# Nanobody design against an Actinomycetes oxidoreductase C-terminal domain-containing protein

Target: MPWFWSDQFDLKLQIAGLWTGHDYYVVRGVPERESFSVLYYRDDDLMAVASVNAPSDYMVVRKALTQESTIRAEDARDVSVSLRELIRPLPGNVRRRRRRP

Starting nanobody (numbered sequentially, not by an antibody scheme): QVQLQESGGGLVQAGGSLRLSCAASGRTFTTIVSGWFRQAPGKEREFVAAVILPEGFTYNADSVKGRFTISRDNAKNTVSLQMNSLKPEDTAVYYCAAIVAPRDTGELSYYWGQGTQVTVSS

In silico complex, binder last:
Amino acid sequence: MPWFWSDQFDLKLQIAGLWTGHDYYVVRGVPERESFSVLYYRDDDLMAVASVNAPSDYMVVRKALTQESTIRAEDARDVSVSLRELIRPLPGNVRRRRRRP
Amino acid sequence: QVQLQESGGGLVQAGGSLRLSCAASGRTFTTIVSGWFRQAPGKEREFVAAVILPEGFTYNADSVKGRFTISRDNAKNTVSLQMNSLKPEDTAVYYCAAIVAPRDTGELSYYWGQGTQVTVSS
């Protein structure tokens, strides 16, 4: 993942994943209160996250992307459940093909 | 590569308004985040506002909430900052910033504009 200016300026915006394109996204949290995450999907594959003032969500998604795991889109909307508890292995032989570097 | 060009800075009295614009040009790219930062003399550069694209979700620094509004014109590939109820402490050089990805690789790059001066007199 490229490191960017959010770490240099103590911003509450954290971004991880691959940005080659997505076909839908899920919003978790409350954008009006500037406390939310946007999880990006392509073909039901979790691709990326953009979090505003939600470091726990960011860390969980970042870990899932590096560990051949995912979070189901329909489950991610429910803020009453920690994303950590929603991590699942990828379907099939529990492996995901690696994303291009 | 990608060039960012700010416009709209100037001198304004306290309580007044200004609208900054940032135009992006260059090679084919997808903008992921656009934002504004500012730097007053003798101070560190600080975050002002950002918009996550194309969805349009926004995030503002506490010091400007309720006074500044960031927006995107997708047709013109521009991002604007409407600054209302300006105060002398808003005096700074304002920089446009962007996080972009080329469509072919998806690797993130970030760019800064050259800055535009905003001076708020009391």
């Amino acid at each position: 993942m490229p490191w960017f200016w959010s770490d240099q300026f103590d911003l509450k915006l954290q971004i991880a994943g691959l940005w080659t394109g997505h076909d839908y996204y899920v919003v978790r949290g409350v954008p009006e209160r500037e406390s939310f995450s946007v999880l990006y999907y392509r073909d039901d594959d979790l691709m990326a996250v953009a979090s505003v003032n939600a470091p726990s969500d960011y860390m969980v998604v970042r870990k899932a992307l590096t560990q051949e795991s995912t979070i189901r889109a329909e489950d991610a909307r429910d803020v009453s459940v920690s994303l950590r508890e929603l991590i699942r292995p990828l379907p099939g032989n529990v492996r995901r093909r690696r994303r291009r570097p | 590569q990608v060039q960012l060009q700010e416009s709209g800075g100037g001198l304004v009295q306290a309580g007044g308004s200004l609208r900054l614009s940032c135009a992006a040009s260059g090679r084919t790219f997808t903008t992921i985040v656009s934002g504004w930062f500012r730097q007053a003399p003798g101070k560190e550069r600080e975050f002002v506002a950002a918009v996550i694209l194309p969805e349009g979700f926004t995030y503002n620094a506490d010091s400007v909430k309720g006074r500044f509004t960031i927006s995107r014109d997708n047709a013109k590939n521009t991002v604007s900052l409407q600054m209302n109820s300006l105060k002398p402490e808003d005096t700074a050089v304002y920089y446009c910033a962007a996080i972009v990805a080329p469509r072919d690789t998806g690797e993130l790059s970030y760019y800064w504009g050259q800055g535009t001066q905003v001076t708020v007199s009391s």

All structures and binding outcomes here were computed, not measured.

## The CDR2 face and its neighbouring loops

With Y59D, the binder likely ranked far below the starting design, the initial baseline. The CDR2 tyrosine had packed against target E34 and V52, and the mutant had no reliable pose. Aspartate probably lost that packing while bringing a negative charge near E34.

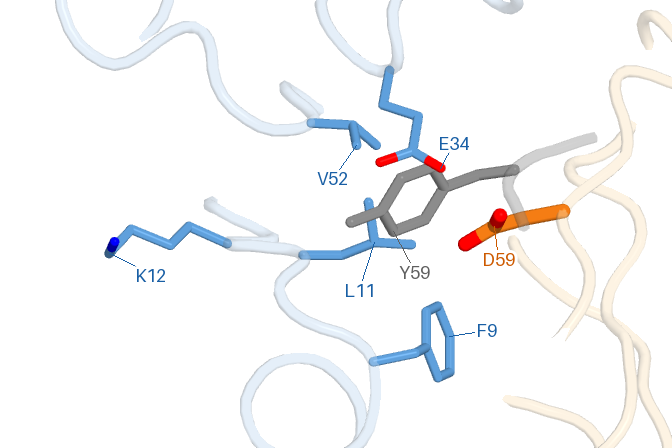
Y59D near target L11, E34 and V52, with the old side chain gray, the new one orange and target residues blue. Each close-up shows one of several predicted models, with close polar atoms joined by dashes; the text counts only contacts that most of the models share.

Versus the baseline, A98G/G106Y was probably the weaker binder. In CDR3, A98 had only grazed target W5, and G106 target W19 and T20. The mutant could not be placed confidently, and such light contacts did not explain the decline.

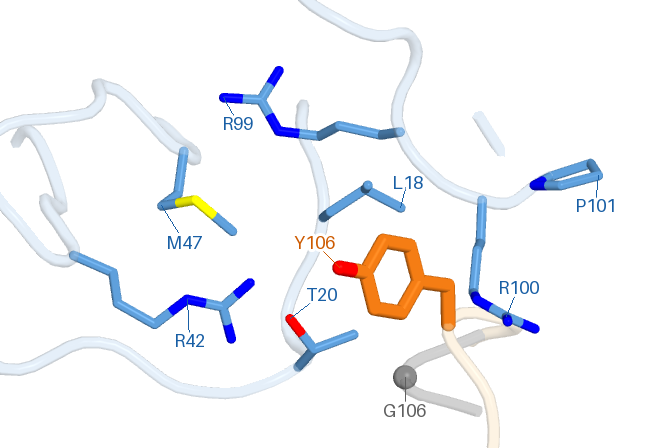
G106Y laid onto the earlier design's pose, near target L18, T20 and R42.

F57Q/G106M was predicted to underperform the baseline by a wide margin. Binder F57 had covered a largely hydrophobic patch of target Y25, V27, P31, F36 and V38, while G106 was peripheral. No dependable pose emerged. Polar glutamine plausibly suited the patch poorly, although the two swaps were not separated.

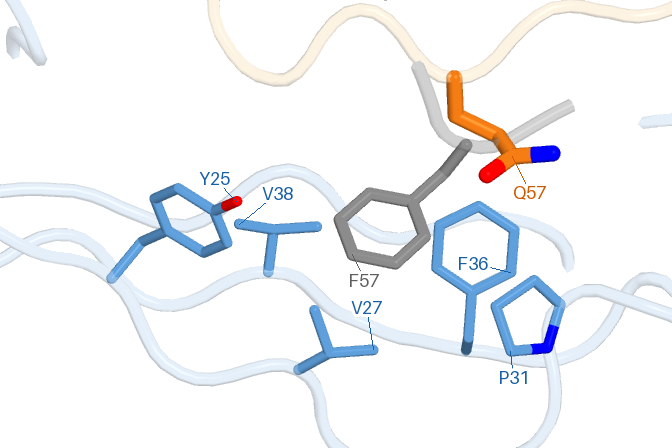
F57Q beside target Y25, V27, P31, F36 and V38.

For modelled binding, I52S/T58H was harmful. In CDR2, I52 had rested on target F36 and T58 had brushed target E34. The mutant's placement was uncertain. Serine may have left too little nonpolar surface against F36, but histidine could also have contributed.

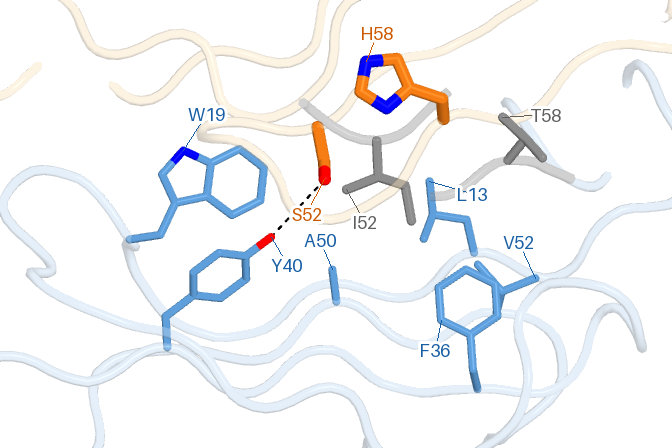
I52S/T58H near target L13, F36, A50 and V52.

E55S was judged worse than the baseline in predicted binding. The CDR2 glutamate had lain against target Y25 and Y40 and hydrogen-bonded to Y40. Serine is too short to reproduce that reach, but with no trustworthy pose, the cause of the decline stayed open.

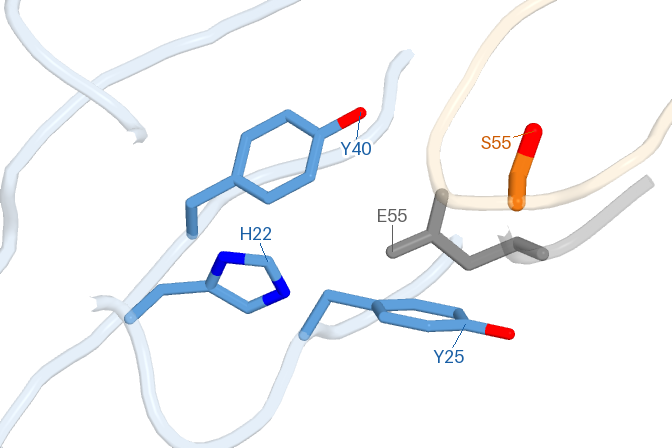
E55S beside target H22, Y25 and Y40.

With I32P/F57G, the binder likely fell below the baseline. I32, in CDR1, had packed on target W19, and glycine removed the binder's ring from the patch around target F36. No pose was convincing. Either the uncovered patch or proline's backbone constraint could have been responsible.

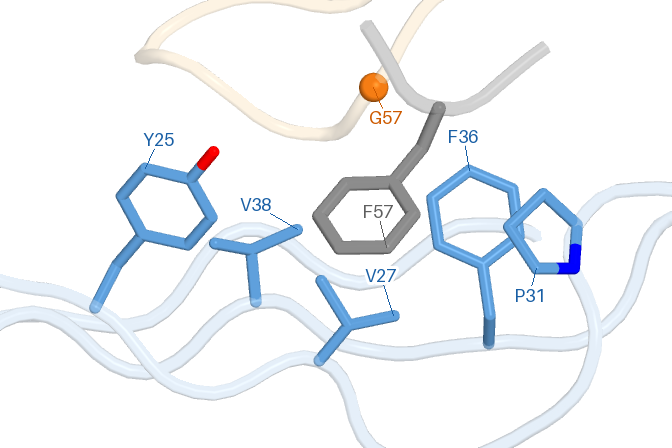
F57G at the target patch of Y25, V27, P31, F36 and V38.

L53S/Y110F was probably a weaker binder than the baseline. Binder L53 had made no stable contact, whereas Y110, in CDR3, had packed on target W3, F4 and W5 and hydrogen-bonded to the backbone of W3 and F4. Phenylalanine lacks tyrosine's hydroxyl, but the unresolved pose and paired swap prevented blaming that loss.

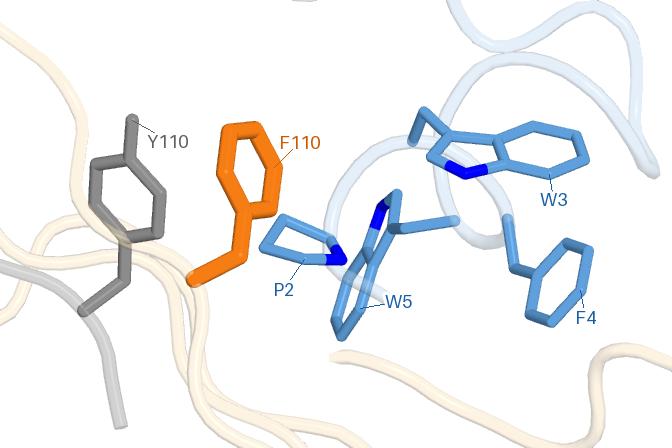
Y110F beside target P2, W3, F4 and W5.

F57L underperformed the baseline in the predictions and yielded no reliable pose. Leucine kept the binder position hydrophobic, so this lone swap suggested that the target patch around Y25 and F36 needed the breadth of an aromatic ring as well.

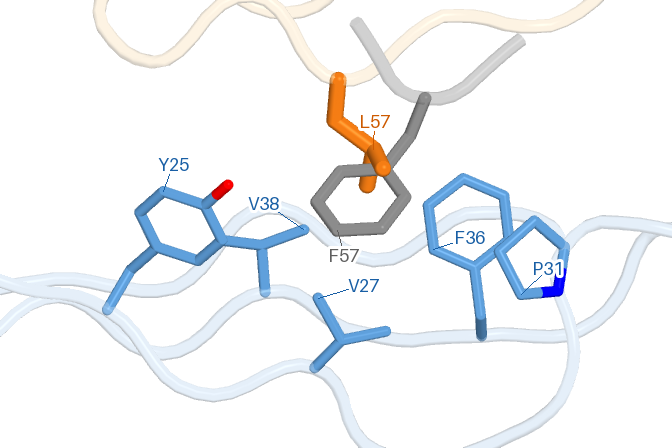
F57L against target Y25, V27, P31, F36 and V38.

V33L/G106L was detrimental to predicted binding. V33, in CDR1, had sat against target W5 and L13, while G106 had skimmed target W19 and T20. The mutant could not be positioned with confidence. Both swaps added bulk, so crowding was possible at either site.

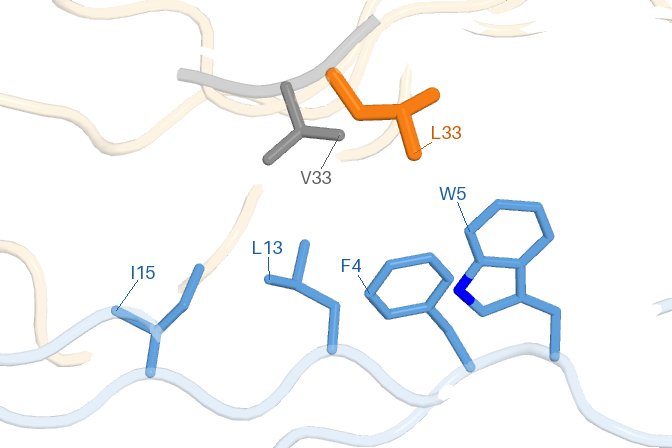
V33L near target F4, W5, L13 and I15.

## Position 59 and the CDR3 edge

Y59R/Y110D was judged better in predicted binding and became the baseline. Binder R59 packed on target E34 and hydrogen-bonded to its backbone, giving up tyrosine's contact with V52. D110 kept the packing on target W5 but lost that on W3 and F4, along with the backbone hydrogen bonds.

The pose shifted, bringing binder L53 onto target V38 and A50. Binder V33 left target L13, framework F47 left target L11, and the salt bridge from binder K65 to E34 broke. Arginine may have suited the acidic neighbourhood, but neither swap could be credited alone.

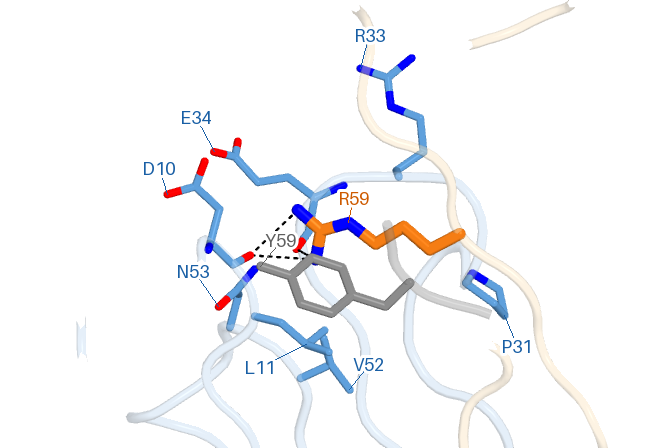
Y59R near target D10, L11, E34 and V52.

With L53M/D104T, the binder likely ranked below this new baseline. Its L53 had packed on target V38 and A50, and its D104 had hydrogen-bonded to target T20. No firm pose was found. A more flexible methionine or a shorter threonine could have disturbed these contacts.

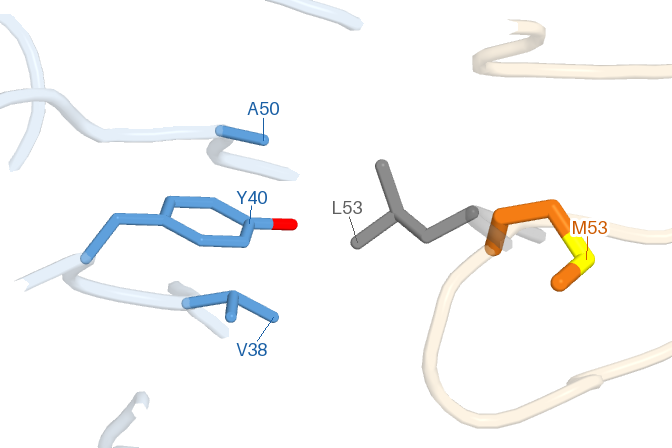
L53M beside target V38, Y40 and A50.

G106A/L108Q was probably about as good a binder as the baseline and was not kept. Binder position 106 had no lasting contact before or after, and position 108 traded a glancing touch on target I15 for one on W3. Both seemed peripheral in this pose.

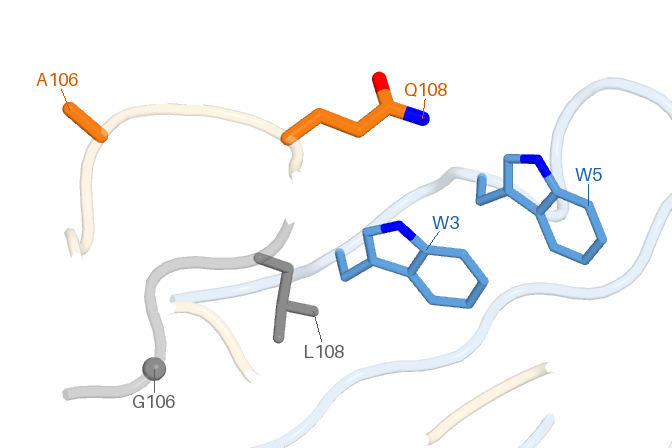
L108Q/G106A near target W3 and W5, with the old binder laid onto the new pose.

S34G/R59L was predicted to outperform the baseline and replaced it. Binder position 34, in CDR1, made no steady contact either way. L59 exchanged arginine's hold on target E34 for packing on target L11, F36 and V52, a nonpolar cluster well matched to leucine.

The pose moved again: binder V33 and F47 returned to target L13 and L11, binder N60 regained a backbone hydrogen bond with E34, and L53 left V38 and A50. Leucine offered the more visible explanation, but glycine may have helped by changing the loop.

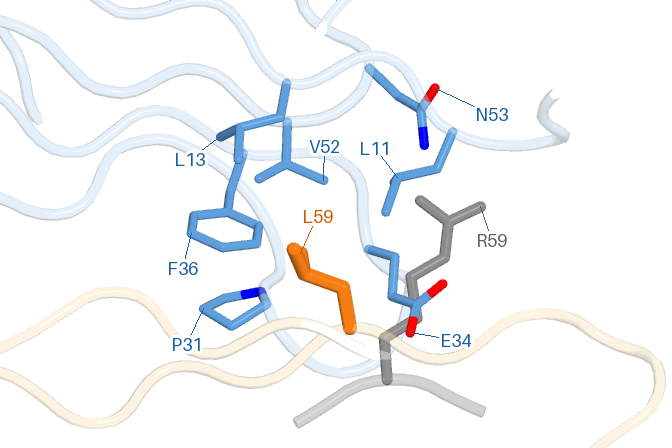
R59L among target L11, E34, F36 and V52.

For modelled binding, V33P/L59V was very harmful. Binder P33 met target W19 instead of L13, and V59 kept target V52 but traded L11 and F36 for K12. In the shifted pose, binder F47 and N60 engaged K12 and I52 moved from F36 to L13, while I32 lost W19 and F47 lost L11. Valine may have been too short for the cluster, or proline may have reshaped CDR1.

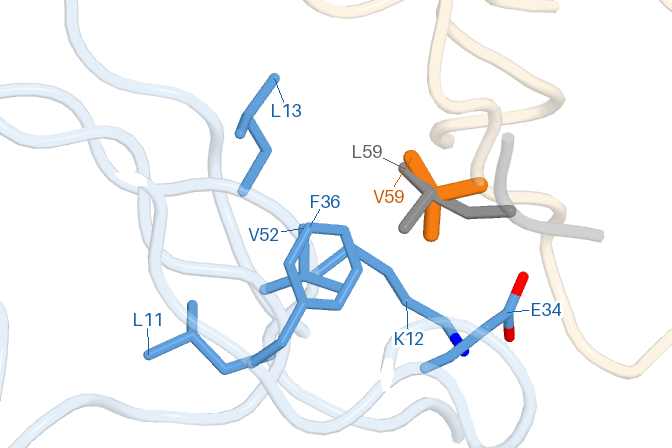
L59V near target L11, K12, F36 and V52.

L59N/D110L was judged far worse than the baseline in predicted binding, with no credible pose. Binder D110 had only brushed target M1 and W3, whereas L59 had packed on L11, F36 and V52. Polar asparagine at that cluster was the likelier cause, though it was not tested alone.

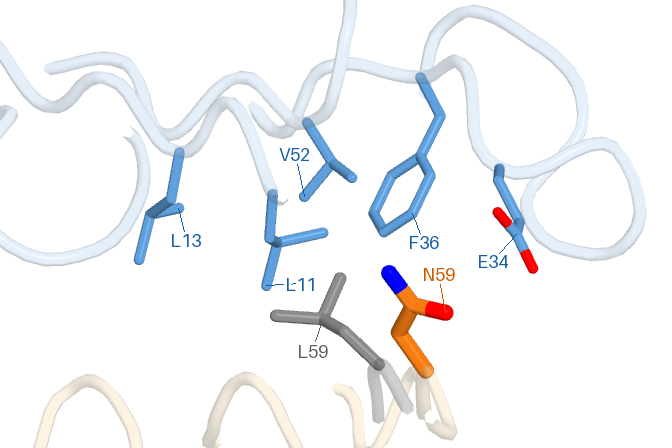
L59N near target L11, F36 and V52.

With A101I/R103Y, the binder likely ranked below the baseline. In CDR3, the larger I101 only grazed target I15 in addition to W19, and Y103 lost arginine's faint touch on target T20. The pose shifted, returning binder L53 to target V38 and A50 but pulling V33, F47 and L59 off target L13, L11 and V52, respectively. That exchange appeared unfavourable.

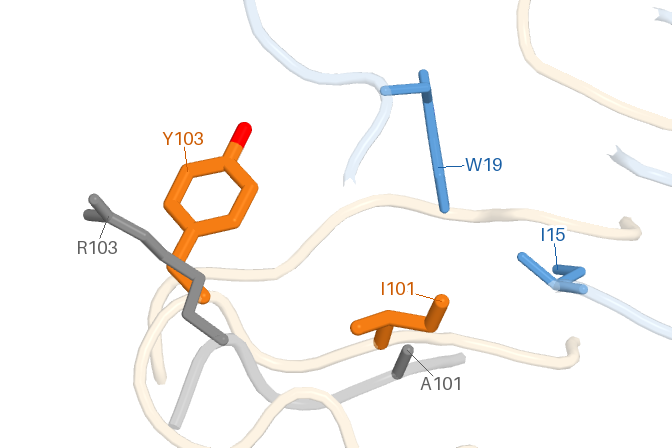
A101I/R103Y near target I15 and W19, with the old binder laid onto the new pose.

L59I was probably as good a binder as the baseline, which retained leucine. Isoleucine kept the packing on target L11 and V52 and touched E34 in place of F36. The site apparently accepted either branching pattern in a hydrophobic side chain of this size.

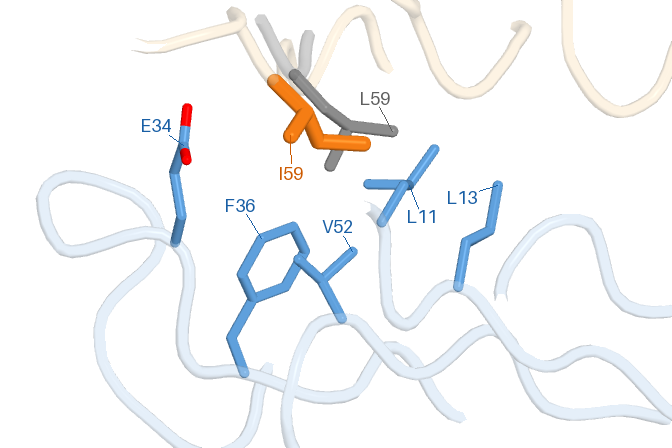
L59I among target L11, E34, F36 and V52.

A50L/I99F was predicted to underperform the baseline badly. Binder I99 had packed on target W3 and I15, but F99 made no steady contact, and L50 added only a light touch on target L13 where alanine had none. The shifted pose broke binder N60's backbone hydrogen bond with target E34 and brought binder D62 near that like charge. Added bulk may have displaced the binder.

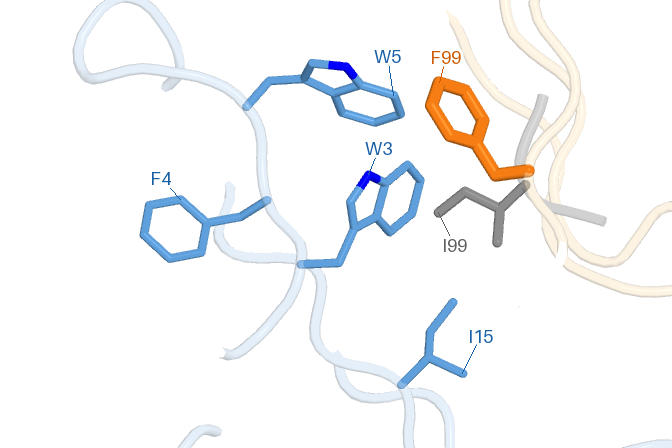
I99F near target W3, F4, W5 and I15.

## CDR2 beside target Y25 and Y40

For modelled binding, E55G was highly beneficial and was kept. Glutamate had hydrogen-bonded to target H22 and Y40 and packed on Y25 and Y40, whereas glycine merely grazed Y25. However, neighbouring binder P54 now packed on target W19 and made a backbone hydrogen bond with Y40. Binder I52 gained target L13, while L59 lost L11.

Glycine's backbone freedom may have let the loop settle closer. Shortening alone seemed an insufficient explanation, since E55S had fared worse, although on an earlier baseline.

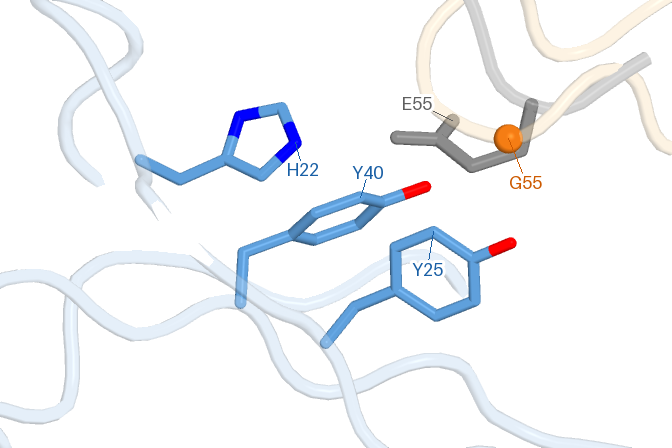
E55G beside target H22, Y25 and Y40.

## What the target wants

The best design carried S34G/E55G/Y59L/Y110D. It had a confidently modelled interface and was predicted to bind far better than the start.

Final nanobody: QVQLQESGGGLVQAGGSLRLSCAASGRTFTTIVGGWFRQAPGKEREFVAAVILPGGFTLNADSVKGRFTISRDNAKNTVSLQMNSLKPEDTAVYYCAAIVAPRDTGELSDYWGQGTQVTVSS

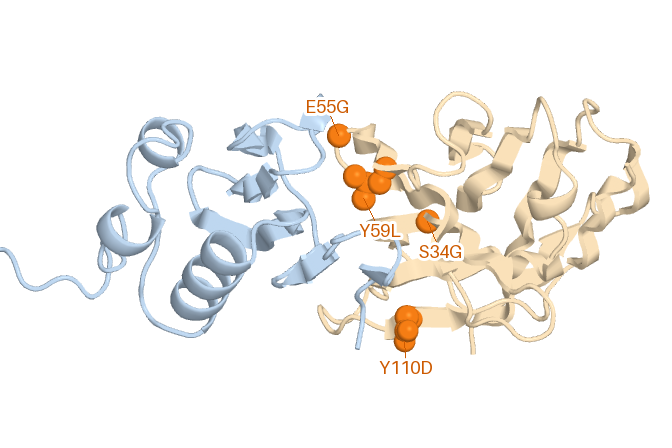
The final complex, with the target pale blue, the binder pale orange and side chains that differ from the start as orange spheres.

The predictions favoured a largely hydrophobic interface centred on CDR2. They preferred aromatic F57 over target Y25, V27, P31, F36 and V38, leucine or isoleucine at binder position 59 beside target V52, and glycine at binder position 55, with P54 against target W19 and Y40.

Around that centre, binder I32 and L108 covered target I15 and W19, V33 met L13 and I15, I52 met L13 and A50, and F47 met F9 and L11. Target E34 supplied the polar anchor, through a backbone hydrogen bond with binder N60 and a salt bridge with K65. The separate contributions of binder G34 and D110 remained unknown.

The predictions argued against replacing F57, putting aspartate at position 59, or treating serine as a substitute for glycine at position 55. With less certainty, because the swaps came in pairs, they also disfavoured valine or asparagine at 59, leucine or proline at 33, and extra bulk at 50, 99 and 101.